A tryptophan on one of the target's strands is the most distinctive residue of this site, a large ring on a surface that otherwise mixes aliphatic, polar and charged side chains. The target is a DUF1176 domain-containing protein from Acetobacter cerevisiae, and the binder is a nanobody. All structures and outcomes here are computed, with no measured affinities behind them.

Target sequence: MGSLPENRGRIWIIPCTVRLSETTQVVIRAMPSSSVELLTFRQWDHGVWKTSPYLFNVTYDDQSGVLTSLHRDDSLGDCGTWTVWQASGADFIMQRLDAKTECDGREGPYRTLYLYPGALPS

Starting nanobody, numbered sequentially along the chain: QVQLVESGGGLVQPGGSLRLSCVASGFTGGIYVSNWFRQAPGKEREFVAGVSTSGDSTYYADSVKGRFTVSRDDAKNTVYLQMNSLKPEDTGVYYCKRLSNDEKRFLWGQGTQVTVSS

A model of the two together, with the target as the first chain:
Amino acid sequence: MGSLPENRGRIWIIPCTVRLSETTQVVIRAMPSSSVELLTFRQWDHGVWKTSPYLFNVTYDDQSGVLTSLHRDDSLGDCGTWTVWQASGADFIMQRLDAKTECDGREGPYRTLYLYPGALPS
Amino acid sequence: QVQLVESGGGLVQPGGSLRLSCVASGFTGGIYVSNWFRQAPGKEREFVAGVSTSGDSTYYADSVKGRFTVSRDDAKNTVYLQMNSLKPEDTGVYYCKRLSNDEKRFLWGQGTQVTVSS
Repeated sequence: MGSLPENRGRIWIIPCTVRLSETTQVVIRAMPSSSVELLTFRQWDHGVWKTSPYLFNVTYDDQSGVLTSLHRDDSLGDCGTWTVWQASGADFIMQRLDAKTECDGREGPYRTLYLYPGALPS
Repeated sequence: QVQLVESGGGLVQPGGSLRLSCVASGFTGGIYVSNWFRQAPGKEREFVAGVSTSGDSTYYADSVKGRFTVSRDDAKNTVYLQMNSLKPEDTGVYYCKRLSNDEKRFLWGQGTQVTVSS
């Protein structure tokens, strides 16, 4: 369980699947008004934007309100998508998306595909 | 490999000041979120102060507000904690916690000891 900054509510990061190299989670938000909501996130996968509640290998820093997801395309983590969101009020705003789409078995740099406040690609 | 190293700790009398530094090396993809934590003997690690990814927002534990100031020098990949009006209860090991884009996770430094004592 974590807190949104400035007492804007609480979040729960709930595991859906757990494997040795990857955990899939969803985020549940509870407002002080007692409303509860399953959050969804814009996500990028090999050129396709989608909206999904499923995040991967999630980290959350409740002091800053920074939430990250690292979706690995293989077990070594040499390819995949890393996305960073910032809590703003009760919502999460994408700050950065990095990806490496070529799984060549080597550690290499993920390439930045989005930086806030730029427009999200279609 | 990315490493975080804290420095600037020491022994100081109550009412004194110290400035801590957290230097990041091996970073190539930028640094997000920089937080300071502390741990007194026999206690859990607790949040002290932090600065947002953009550097526009700073945030403080209630116990240090008005006495501590966090700041950042992006050219040097360094985060500072200016500690003024130090009290014995500020004693502990101070750690920096920073989000690393290169490592795609939060990293912790090894810590620097601060002792406030007569």

In the starting model, the binder's CDR3 gathers L99, N101 and K104 around that tryptophan, target W82. Target D61 forms a hydrogen bond with binder N35 and a salt bridge with binder K97, and binder F106 lies against it. The binder's V33, F47 and Y59 cover the target's Q63, S64 and V66. Each round starts from the best design so far, the parent sequence.

Round 1 makes S54I in CDR2, and the variant outperforms the start in silico. The serine has no lasting contact, whereas isoleucine rests against target Q86 and Q95, and binder I31 now meets Q95 as well. Glutamine has methylene groups beneath its polar tip, which plausibly suit a hydrophobic neighbor. S54I is carried forward.

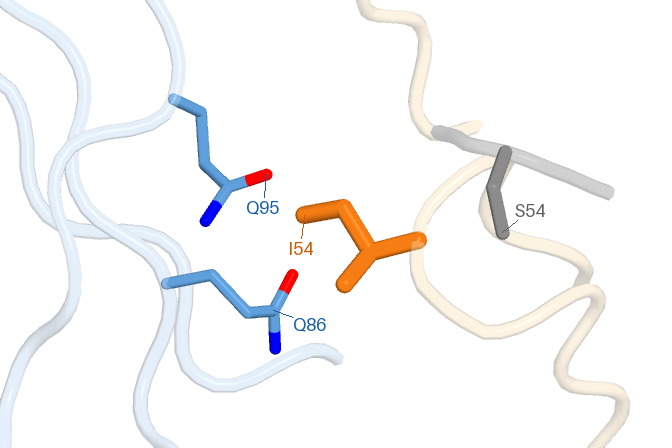
S54I beside target Q86 and Q95, with the old side chain in gray, the new one in orange and target residues in blue. These views use one predicted model apiece and draw its polar contacts as dashes; a bond that most other predictions lack is treated as absent in the text.

Round 2, T28F+G29L+S100P, ranks far lower than the parent sequence. In the parent, T28 of CDR1 has no steady partner, G29 makes a backbone hydrogen bond to target R96, and S100 of CDR3 grazes target W82. The variant cannot be placed reliably on the target. Losing a flexible glycine or adding a rigid proline could distort either loop, but the effects cannot be separated.

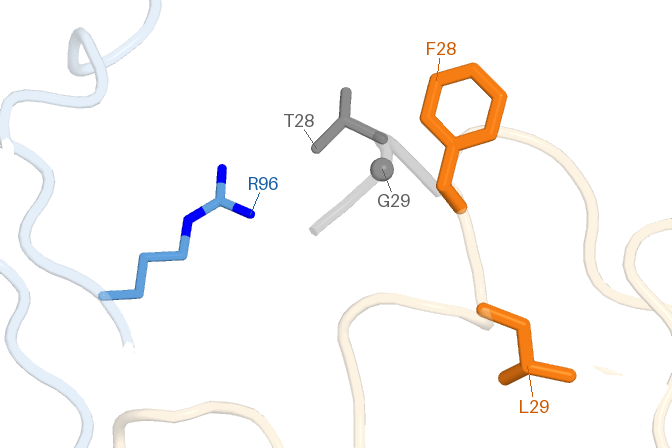
T28F and G29L near target R96, with the variant laid onto the parent's pose.

Round 3 combines G29L+V33L+I54A and gives a predicted loss. Leucine at 29 only brushes target R96, where glycine makes a backbone hydrogen bond. L33 keeps the valine's contacts with target S64 and V66. A54 leaves target Q86 and Q95 for Y116, while binder T53 takes up contact with Q95. The missing hydrogen bond is a reasonable suspect, though G29L is not tested alone.

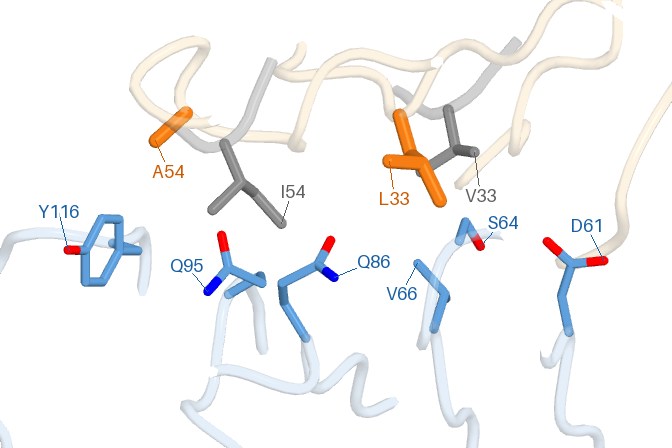
V33L and I54A with target D61, S64, V66, Q86, Q95 and Y116.

In round 4, I31N+I54L+S100D is strongly disfavored by the calculation. It alters the isoleucines that lie against target Q95, making one polar and reshaping the other, and puts a negative charge at a position that skims target W82. Any of these might be costly, but the model finds no dependable pose from which to judge. The parent sequence stands.

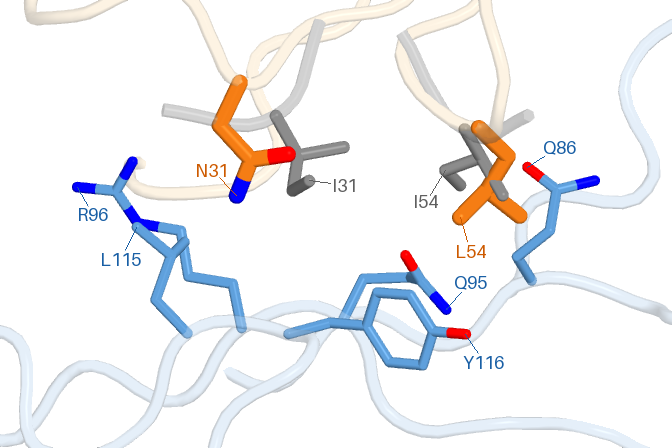
I31N and I54L, superimposed on the parent's pose, near target Q86, Q95, R96, L115 and Y116.

Round 5 tries N101F in CDR3 and ranks about level with the parent sequence. The asparagine hydrogen-bonds to target W82 and sits against W82 and R96. Phenylalanine keeps both neighbors and adds target V84, but gives up the hydrogen bond, and binder I31 loses touch with target Q95. The gains and losses may cancel, and the substitution is not kept.

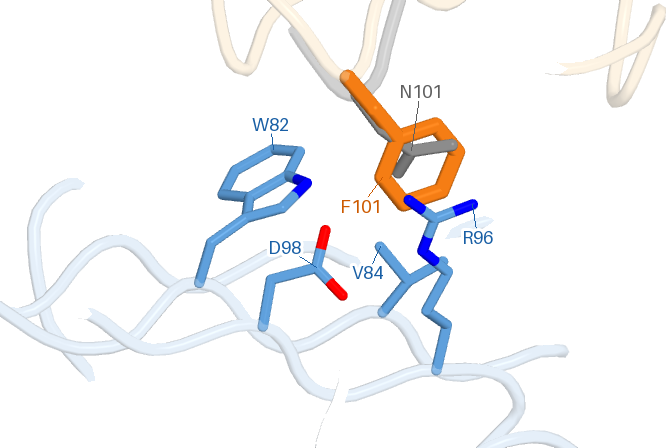
N101F among target W82, V84, R96 and D98.

Round 6, S52N in CDR2, is predicted to strengthen binding. Serine only just reaches target Q86. The longer asparagine hydrogen-bonds to Q86 and to the backbone of target S64, and also nestles against S64. An amide can both donate and accept hydrogen bonds, which probably helps it bridge this loop and strand. Elsewhere, binder F106 gains contact with target T59. S52N joins the parent sequence.

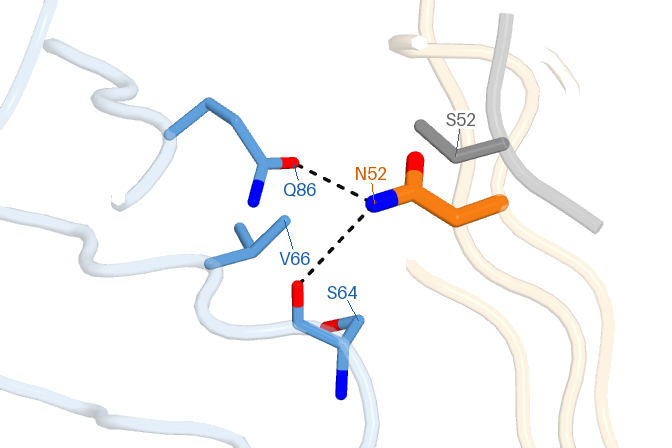
S52N with target S64, V66 and Q86.

Round 7 brings G30P+G55N+F106W and a predicted gain. Tryptophan at 106 keeps the phenylalanine's contacts with target T59 and D61 and adds a hydrogen bond to T59, something an indole can offer and a phenyl ring cannot. P30 and N55 lightly touch target R96 and Q86, respectively, where the glycines have no stable contact. Binder Y32 also settles against target V84 and hydrogen-bonds to R96, and binder L99 regains contact with target T68. W106 has the clearest chemical rationale, but replacing glycines may also steady the loops, so the credit belongs to the set. All three are carried forward.

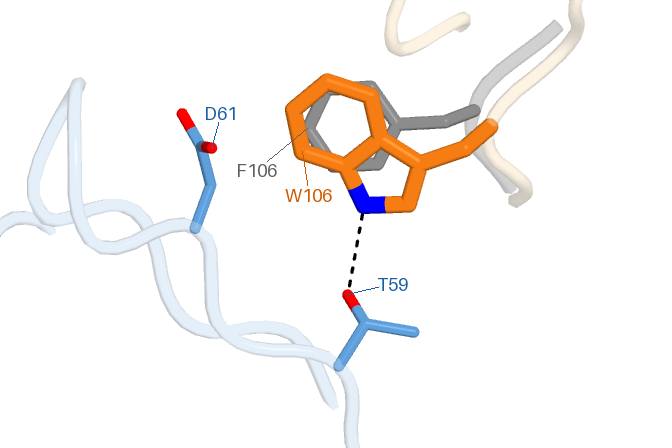
F106W beside target T59 and D61.

Round 8, Y59K in CDR2, leaves the ranking essentially unchanged. The tyrosine lies across target Q63 and S64, while lysine contacts only Q63 and hydrogen-bonds to it. Binder Y32 picks up target Q95, but the hydrogen bonds from Y32 to target R96 and from binder N101 to target D98 disappear. The exchange looks even, and Y59 stays.

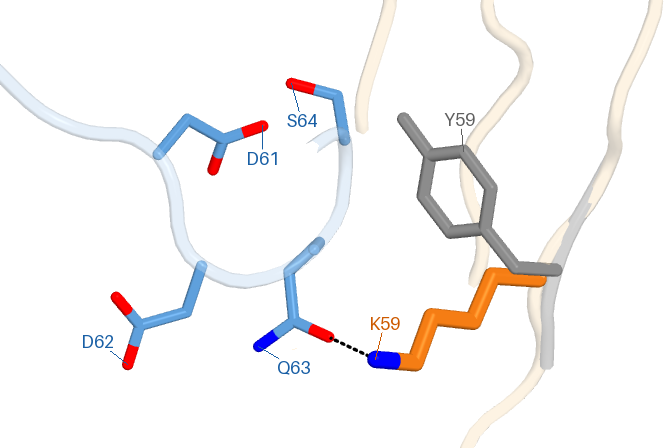
Y59K alongside target D61, D62, Q63 and S64.

In round 9, N52F+N55G+Y59Q underperforms in silico. Phenylalanine at 52 leans on target Q63 and S64 but cannot reproduce the asparagine's hydrogen bonds. G55 loses a faint contact with target Q86, and Q59 scarcely reaches Q63. Binder Y32 lets go of target V84 and R96, and binder N101 of target D98. The gains, a salt bridge from binder K97 to target D61 and contacts from binder L99 and W106 to target V84 and V66, do not compensate. Losing the amide at 52 is a likely contributor given round 6, although it is not isolated here.

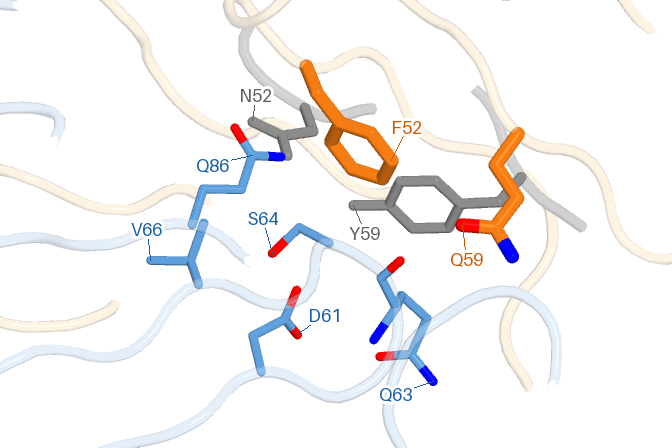
N52F and Y59Q with target D61, Q63, S64, V66 and Q86.

Round 10 makes K104V in CDR3, and the predicted loss is large. The lysine stretches along target L70, W82 and Y110, whereas valine reaches only W82, and binder Y32 also slips off target V84. No salt bridge is modelled for this lysine, so its value probably lies in a long, flexible chain that can span a hydrophobic patch. A short, branched side chain seems unable to do that job, however nonpolar it is. K104 is retained.

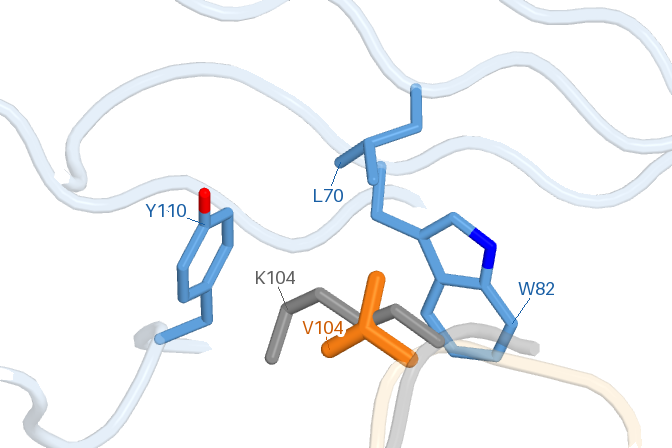
K104V against target L70, W82 and Y110.

Round 11, I54G, comes out about even with the parent sequence. Glycine gives up the contacts with target Q86 and Q95, and the hydrogen bonds from binder Y32 and N101 to target R96 and D98 also go. The contacts do not explain why this costs so little. Perhaps the substitutions adopted since round 1 make the isoleucine less important. I54 remains in place.

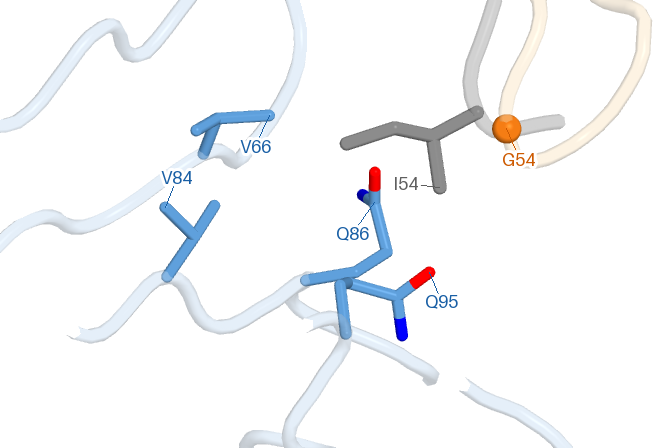
I54G near target V66, V84, Q86 and Q95.

Round 12 tests P30Y in CDR1, which the calculation neither favors nor disfavors. Both residues make only glancing contact with target R96, and the variant lacks the hydrogen bond between binder Y32 and that arginine. The larger ring apparently finds nothing more to hold, and P30 stays.

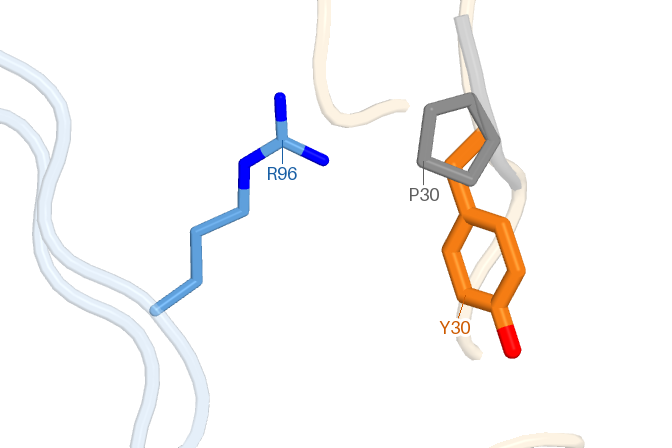
P30Y next to target R96.

With V33A, round 13 shows no clear change in predicted binding. Valine in this CDR1 position fits against target S64 and V66, while alanine merely skims D61 and S64. Binder Y32 again loses its hydrogen bond to target R96. The valine's packing appears dispensable in this background, but removing it brings no advantage and the parent sequence is kept.

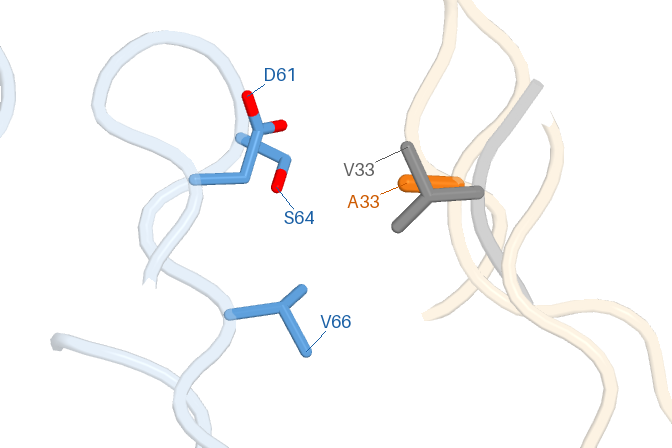
V33A with target D61, S64 and V66.

Round 14, N101L, ranks alongside the parent sequence. Here the asparagine hydrogen-bonds to target W82 and D98 and rests on R96. Leucine, similar in size but nonpolar, simply lies against W82 and R96. Together with round 5, this suggests that the position can trade hydrogen bonds for hydrophobic contact at little cost. N101 is retained.

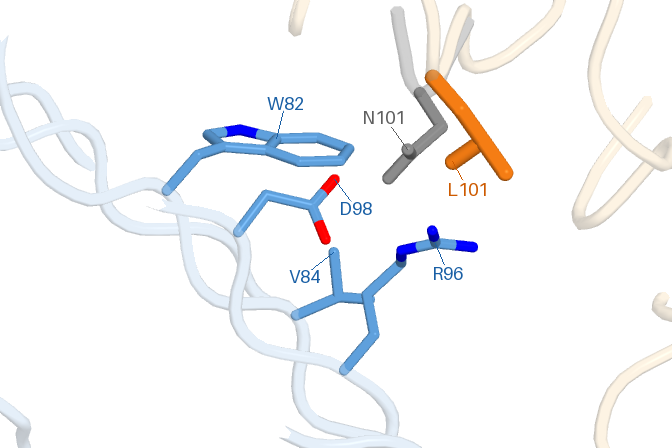
N101L among target W82, V84, R96 and D98.

Round 15 introduces Y32T in CDR1 and is roughly neutral in silico. The tyrosine touches target V84 and hydrogen-bonds to R96, while the shorter threonine has no persistent contact. Binder N101 also loses its bond to target D98. These losses do not show in the ranking, which suggests that the interactions contribute little. The substitution is not adopted.

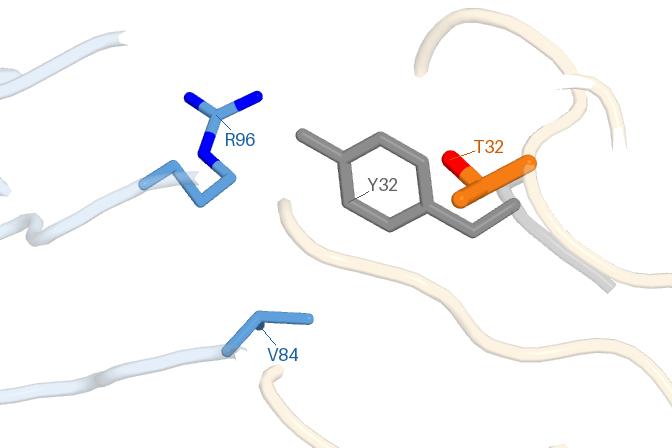
Y32T beside target V84 and R96.

In round 16, N55Q in CDR2 performs about as well as the parent sequence in the calculation. An extra methylene turns a marginal touch on target Q86 into fuller packing, apparently too small a benefit to register. N55 stays.

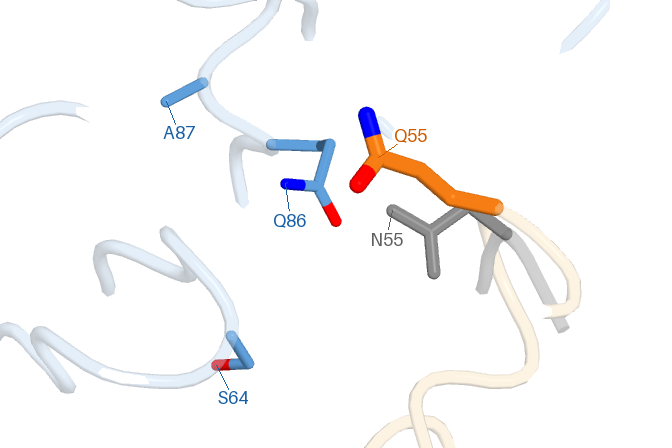
N55Q with target S64, Q86 and A87.

The best design overall is the one from round 7, which carries G30P+S52N+S54I+G55N+F106W. It ranks far higher than the start, and its interface is predicted with confidence.

Final sequence: QVQLVESGGGLVQPGGSLRLSCVASGFTGPIYVSNWFRQAPGKEREFVAGVNTINDSTYYADSVKGRFTVSRDDAKNTVYLQMNSLKPEDTGVYYCKRLSNDEKRWLWGQGTQVTVSS

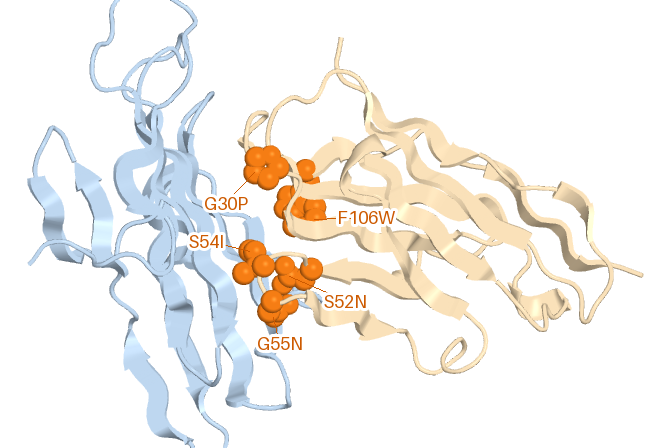
The whole final complex, with the target in pale blue, the binder in pale orange and the side chains that differ from the start as orange spheres.

Against this target, the predictions favor a binder that covers the patch around W82 with CDR3 and makes well-placed hydrogen bonds to the polar residues of the site. Binder position 104 is best served by a long side chain, here lysine, that spans target L70, W82 and Y110, with binder L99 also lying against W82. At position 52, the calculation prefers an asparagine linking the target's S64 backbone to Q86. Tryptophan at 106, hydrogen-bonded to target T59, is favored in combination with binder P30 and N55. Isoleucine at 54 gives a predicted gain over serine in the starting design, although glycine does about as well in the improved one.

Binder positions 30, 32, 33, 55, 59 and 101 tolerate the single substitutions tried, so a visible contact is not always an important one. The predictions argue most directly against shortening K104 to valine. They also disfavor the combinations that replace G29 with leucine, put proline or aspartate at 100, or exchange the amide at 52 for phenylalanine, though none of those substitutions is tested alone.